Mutating a minibinder against a Chromobacterium DUF3887 protein

The starting design was a 91-residue minibinder that laid two helices against its target, a DUF3887 domain-containing protein from Chromobacterium. All structures and outcomes here are model predictions, untested by experiment.

Target sequence: MPKPIAAILLILAFHSSAQANDNIAPNADSGLNSYFIRGDEAPYEEVERRFIDAAKNAQEDELIKLMSPLTRRDSSENEMKTFIASMKEYFSDYASDLKCKSIVPNKDEYGNVGFFFFNAFRTSNGSGRAYVMALVKENKQIYVATVFRKFVNQYHARCRGQL

Starting binder sequence: MKLSLEYRGKVRAVKSYLIYIADEMDSFSDDEVRRRLAIFADFVDGLTVEFDGKTIIARLRKNPDDPSDPVVIVVRKESGGKISVSEREER

Here is the predicted structure of the unmutated complex.
Amino acid sequence: MPKPIAAILLILAFHSSAQANDNIAPNADSGLNSYFIRGDEAPYEEVERRFIDAAKNAQEDELIKLMSPLTRRDSSENEMKTFIASMKEYFSDYASDLKCKSIVPNKDEYGNVGFFFFNAFRTSNGSGRAYVMALVKENKQIYVATVFRKFVNQYHARCRGQL
Amino acid sequence: MKLSLEYRGKVRAVKSYLIYIADEMDSFSDDEVRRRLAIFADFVDGLTVEFDGKTIIARLRKNPDDPSDPVVIVVRKESGGKISVSEREER
Repeated sequence: MPKPIAAILLILAFHSSAQANDNIAPNADSGLNSYFIRGDEAPYEEVERRFIDAAKNAQEDELIKLMSPLTRRDSSENEMKTFIASMKEYFSDYASDLKCKSIVPNKDEYGNVGFFFFNAFRTSNGSGRAYVMALVKENKQIYVATVFRKFVNQYHARCRGQL
Repeated sequence: MKLSLEYRGKVRAVKSYLIYIADEMDSFSDDEVRRRLAIFADFVDGLTVEFDGKTIIARLRKNPDDPSDPVVIVVRKESGGKISVSEREER
């Protein structure tokens, strides 16, 4: 079956040790080619956590340091301040994770590789918020290229079911 | 006139995914590529994507509820494997 084989090969192409990734399962609810890729995503998850923690604690300098050099190069100081303020507001009420993360690879025009994290969290009042965080390795460090916001009900049935 | 950092970041992220698909598309049938692109467009508000077998054309609205003046992103895989990318505003 050529299409299942191609999908398997694509997953293997995302890993330096791709032949060892036998625990990857598709997230059928997302409809994206979203596979939980064990190990390779861990350093990117650390940057995601640092970004959210910095936003929750209004640590503007840390948020700026975590932003991609390319994004920072292409942004004015005022544009970055506005974006950072929106991130602080959006994550200020982060209480707990929802178990519905999807991970999709990406590659920019400079050959920088990374992942999209499609993820969601529960606020302190019990509502849900979702986001897409684009993470990228630039100059051997992992950065946040951008974040854009979504409603939880627009991503995964699994995300919606946890609310 | 003025595009927010969040919108411009969304444009960059869309380009990044389309470049990834273009780089990998020889491993998939055209229908499979269209399916993956359609699914991605469902996750990005204001995005529509077309694929003709070689060229990916994406339109990203600045406001999802307003079809005017989208950013148009064109991605294609050239002979020899190089990915060409262009971006323009459409009036």

Binder helix 1 ran from target Glu79 and Phe83, across Phe148 and Phe116, to the strand carrying Lys107 and Asp108. Helix 2 rested on target Leu32 and Phe118, and the following loop reached target Lys150. All mutations were in the binder.

Variant 1. Ser16Arg and Tyr17Phe changed helix 1, where serine had touched target Asn106, Lys107 and Asp108, and tyrosine target Val104 and Phe116. The variant scored above the start, and both mutations were kept. Arg16 added a salt bridge to target Asp108, while Phe17 also reached target Phe36. Either charge pairing or aromatic packing could have helped.

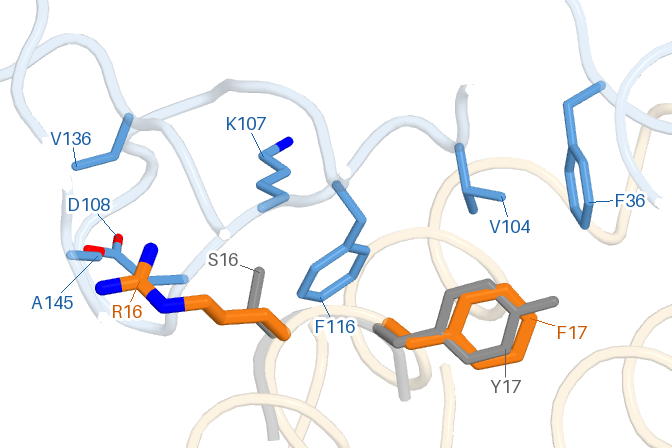
Ser16Arg and Tyr17Phe, with old side chains gray, new ones orange, and target residues including Phe36, Asp108 and Phe116 blue. Only one of the repeated predictions is pictured each time, with dashes for its possible hydrogen bonds; some don't hold up in repeat predictions, and the text doesn't count them.

Variant 2. In helix 2, Ile39Glu and Phe43Trp replaced an isoleucine lying on target Leu32 and Tyr35 and a phenylalanine against target Leu32, Phe118, Lys150 and Tyr155. Expected to be a stronger binder, this became the best design so far. Trp43 contacted target Phe118, Asn119, Val132, Lys150, His156 and Cys159, whereas Glu39 only grazed His156. The larger ring plausibly filled this site better, though neither mutation was tried alone.

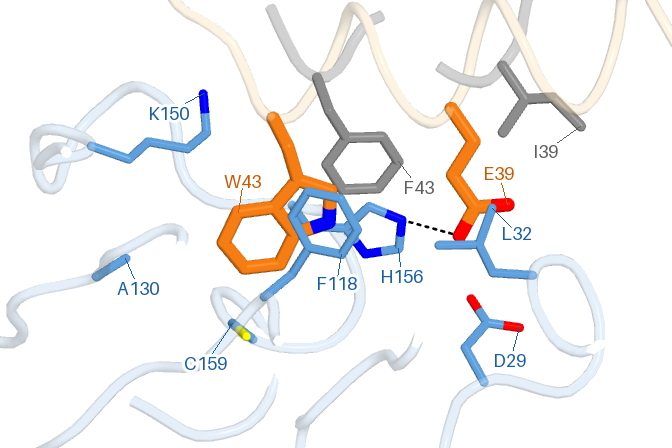
Ile39Glu and Phe43Trp near target Leu32, Phe118, His156 and Cys159.

Variant 3. Ile19Leu altered a helix 1 contact with target Lys107 through Glu109, and Trp43Leu replaced the newly installed ring. The pair scored far below variant 2. Leu19 lost target Lys107, and Leu43 packed against target Phe118 alone, suggesting that leucine was too small for that site.

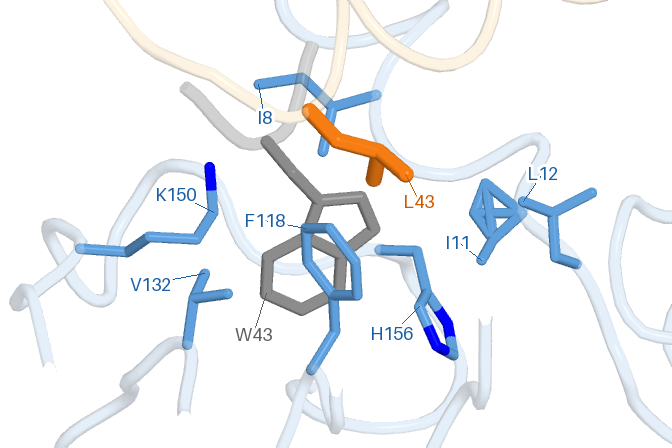
Trp43Leu beside target Phe118, Val132 and Lys150.

Variant 4. Ala13Glu and Glu24Gln both fell in helix 1, where alanine had faced target Phe116 and Phe148 and glutamate had no lasting contact. A much weaker binder than variant 2 was expected. Gln24 reached target Tyr35, but Glu13 sat among target Phe116, Ala134 and Phe148, where burying a charge was probably costly.

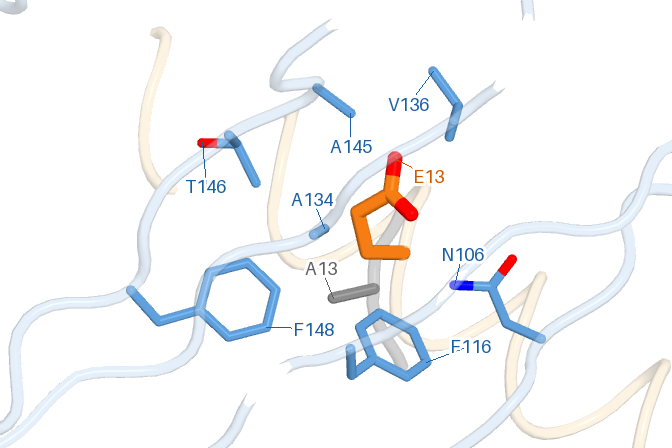
Ala13Glu among target Phe116, Ala134 and Phe148.

Variant 5. Glu6Asp and Lys10Tyr changed two helix 1 neighbours of target Phe148; the glutamate had also formed a salt bridge and hydrogen bond with target Arg149. This variant scored far below variant 2. The binder sat differently, with Tyr10 extending along target Lys150 to Val152 and Asp6 disengaged. The shorter acid may have been unable to reach Arg149, or the tyrosine may have displaced the helix.

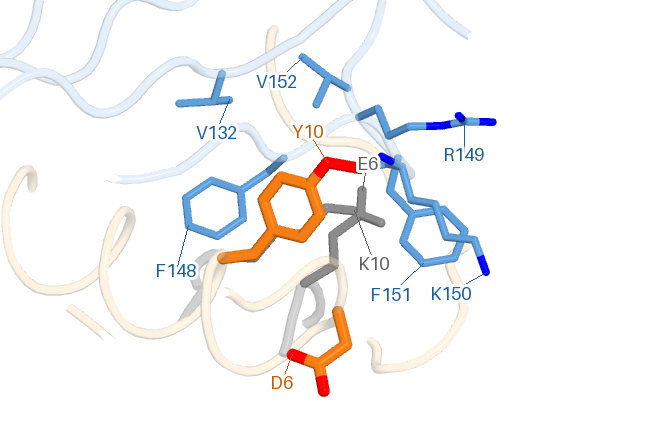
Glu6Asp and Lys10Tyr near target Phe148, Arg149 and Lys150, with the old binder overlaid on the new pose.

Variant 6. Arg8Tyr and Arg12Leu replaced helix 1 arginines that had formed salt bridges with target Glu79 and Asp74, respectively. The result scored about level with variant 2, which remained the best design so far. Tyr8 found no stable partner, and Leu12 merely brushed target Thr71 and Ala145. New hydrogen bonds from binder Asp23 and Glu24 to target Tyr35 and Ser34 may have compensated.

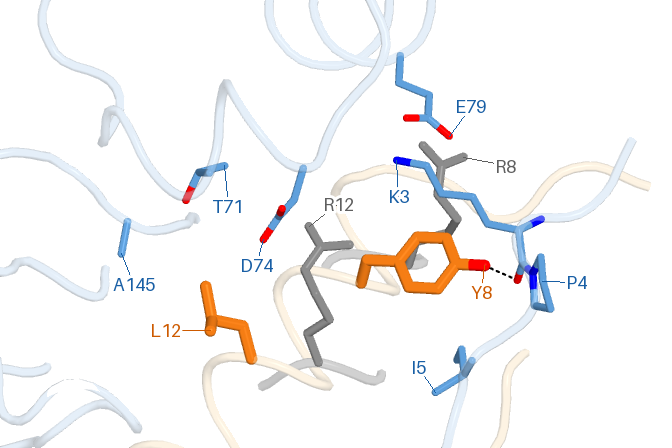
Arg8Tyr and Arg12Leu near target Thr71, Asp74 and Glu79.

Variant 7. Glu24Pro changed an unengaged helix 1 residue, and Glu39Lys reversed a helix 2 charge lightly touching target His156. The design scored below variant 2. Pro24 stayed unengaged, and Lys39 skimmed target Leu32. Proline may have distorted helix 1, where Glu6 lost its packing against target Phe148, although the charge reversal could also have mattered.

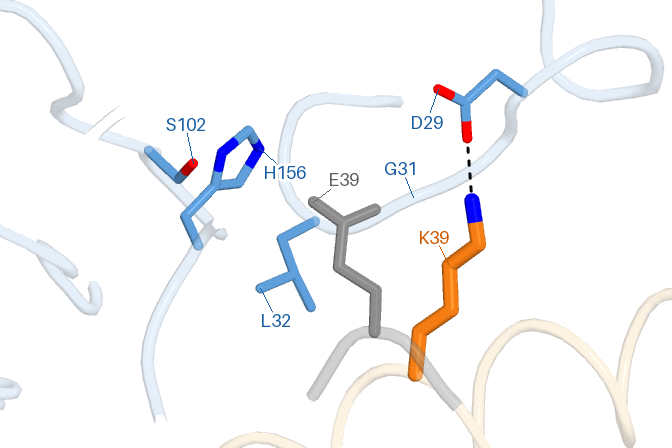
Glu39Lys near target Gly31, Leu32 and His156.

Variant 8. Gly9Pro replaced a helix 1 glycine just touching target Thr146, and Arg36Glu a helix 2 arginine without a regular partner. This was expected to be a far weaker binder than variant 2. Both new residues made only faint contacts, and binder Leu5 lost target Ser75 and Met80. Proline, lacking a backbone hydrogen-bond donor, plausibly disturbed the helix.

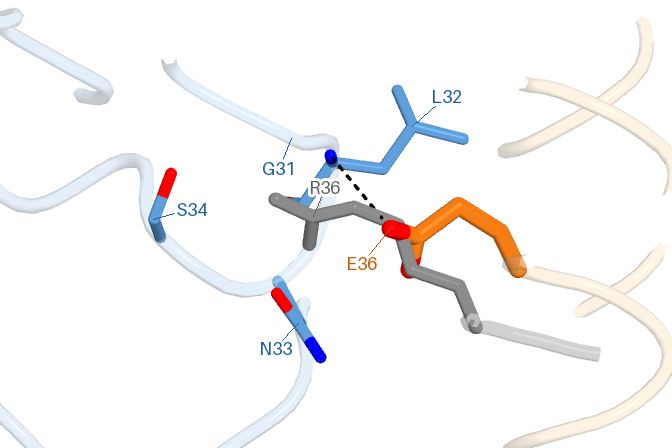
Arg36Glu beside target Gly31 and Leu32.

Variant 9. Glu39Ala and Phe40His altered adjacent helix 2 residues, one near target His156 and the other against target Phe116 and Phe118. They scored far below variant 2. Ala39 met target Ile24, and His40 left both rings for target Val104. The more polar histidine probably suited this aromatic patch poorly.

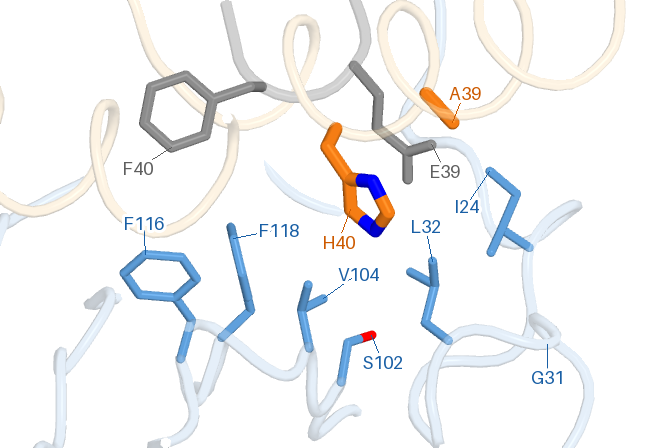
Glu39Ala and Phe40His near target Ile24, Val104, Phe116 and Phe118.

Variant 10. Arg36Glu, at the unengaged helix 2 arginine, came with Asp42His, at a residue whose backbone had hydrogen-bonded to target Lys150. The prediction was a weaker binder than variant 2. Glu36 touched target Ile8, and His42 grazed target Gln154. Losing the backbone bond, or the contact between binder Trp43 and target Val132, may have contributed.

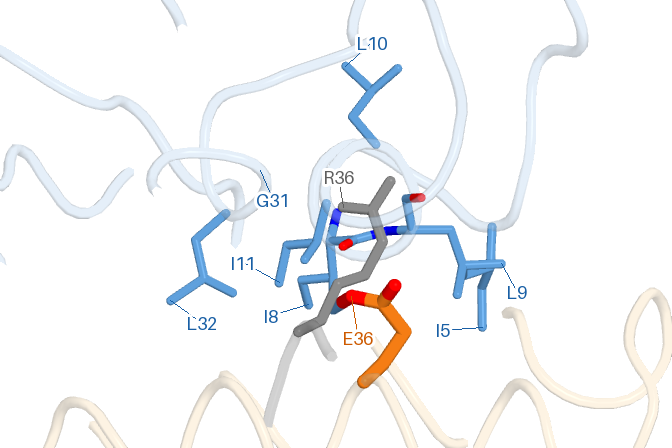
Arg36Glu near target Ile8, Gly31 and Leu32.

Variant 11. Glu24Lys changed the free helix 1 glutamate, and Trp43Tyr the ring lodged among target Phe118, Val132 and Cys159. The combination scored below variant 2. Lys24 remained free, while Tyr43 kept Phe118 but otherwise turned to target Leu32, Phe151 and Tyr155. A single ring seemed an incomplete substitute for tryptophan.

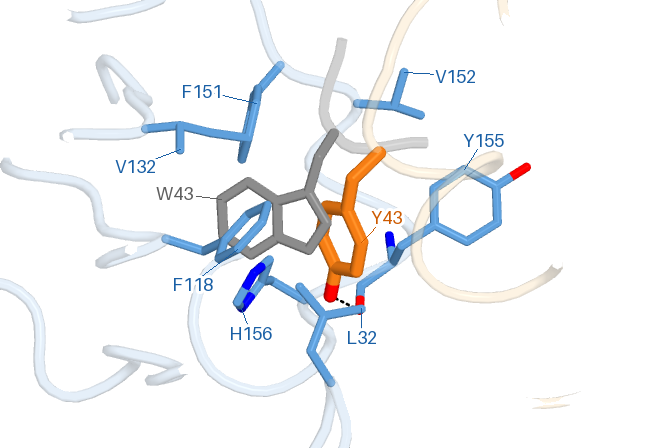
Trp43Tyr among target Leu32, Phe118, Phe151 and Tyr155.

Variant 12. Arg16Trp replaced the helix 1 arginine paired with target Asp108, and Arg36Tyr the unengaged one in helix 2. The variant scored above variant 2 and became the best design so far. Trp16 lay against target Asp108, Phe116, Ala134 and Ala145 and hydrogen-bonded to Glu109, while Tyr36 met target Tyr35. Added nonpolar packing at either site may have outweighed the lost salt bridge and the lost contacts of binder Ile19.

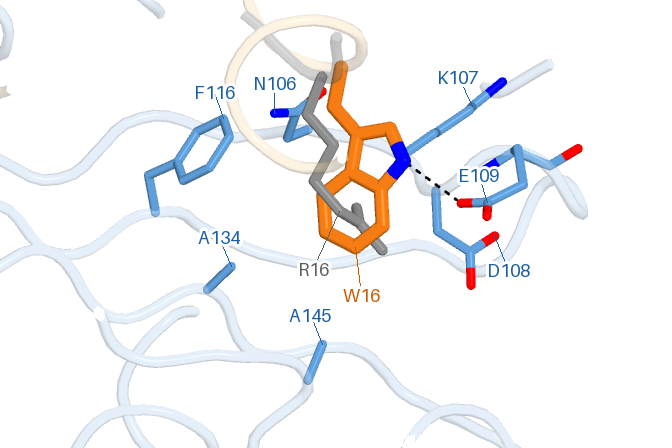
Arg16Trp among target Glu109, Phe116, Ala134 and Ala145.

Variant 13. In helix 1, Arg8Tyr replaced the arginine bonded to target Asp74 and Glu79, and Ser27Glu a serine brushing target Leu10. The pair scored far below variant 12. Neither new residue held a contact. Since variant 6 had tolerated Arg8Tyr, the cost may have come from Glu27 or from losing the arginine without compensating bonds.

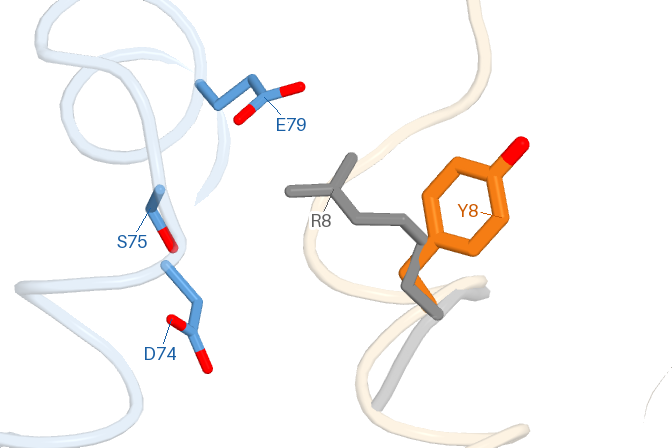
Arg8Tyr near target Asp74, Ser75 and Glu79.

Variant 14. Tyr36Met and Glu39Thr changed helix 2, where tyrosine touched target Tyr35 and glutamate now bonded to the target's Leu32 backbone and Arg158 side chain. This was expected to be a much weaker binder than variant 12. Met36 scarcely reached target Leu32, and Thr39 disengaged, so lost aromatic and polar contacts were both plausible causes.

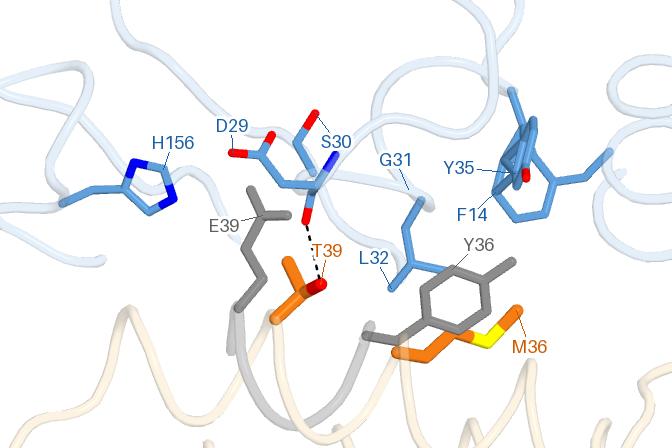
Tyr36Met and Glu39Thr near target Leu32, Tyr35 and His156.

Variant 15. Lys10Arg altered a helix 1 contact with target Phe148, and Asp42Ser a helix 2 residue hydrogen-bonded to target Lys150 and His156. The result scored far below variant 12. Arg10 still touched Phe148, and Ser42 kept the backbone bond to Lys150 but lost His156. That loss may have mattered, but the contacts did not fully explain so large a drop.

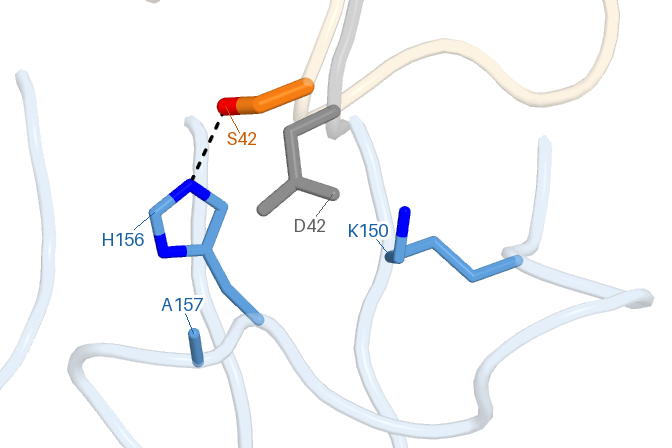
Asp42Ser beside target Lys150, His156 and Ala157.

Variant 12 was the best design overall and was expected to be a far stronger binder than the start, with a confidently predicted interface. Its net mutations were Ser16Trp, Tyr17Phe, Arg36Tyr, Ile39Glu and Phe43Trp.

Final binder sequence: MKLSLEYRGKVRAVKWFLIYIADEMDSFSDDEVRRYLAEFADWVDGLTVEFDGKTIIARLRKNPDDPSDPVVIVVRKESGGKISVSEREER

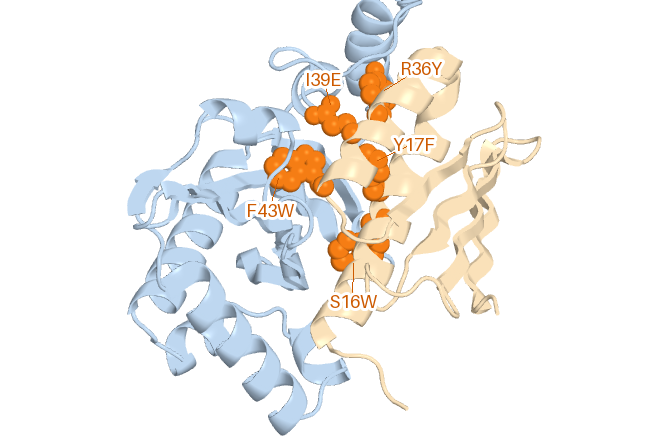
The whole final complex, with the target pale blue, the binder pale orange and side chains differing from the start as orange spheres.

For this target, the predictions favored an aromatic centre: binder Trp43 against target Phe118, Val132 and His156, binder Phe40 beside it, and binder Trp16 and Phe17 over target Phe116. They also favored a small nonpolar residue at binder position 13 and tyrosine at 36, facing target Tyr35. Around this centre, the preferred design paired binder Glu6, Arg8, Glu39, Asp42 and Asp45 with target Arg149, Glu79, Arg158, His156 and Lys150, respectively, although Arg8 was replaceable in one setting.

Because mutations came in pairs, each single-position preference remained an inference. Within that limit, the predictions disfavored smaller residues at binder position 43, charged or polar ones at 13 and 40, proline in helix 1, shortening Glu6, and removing the acids at 39 and 42.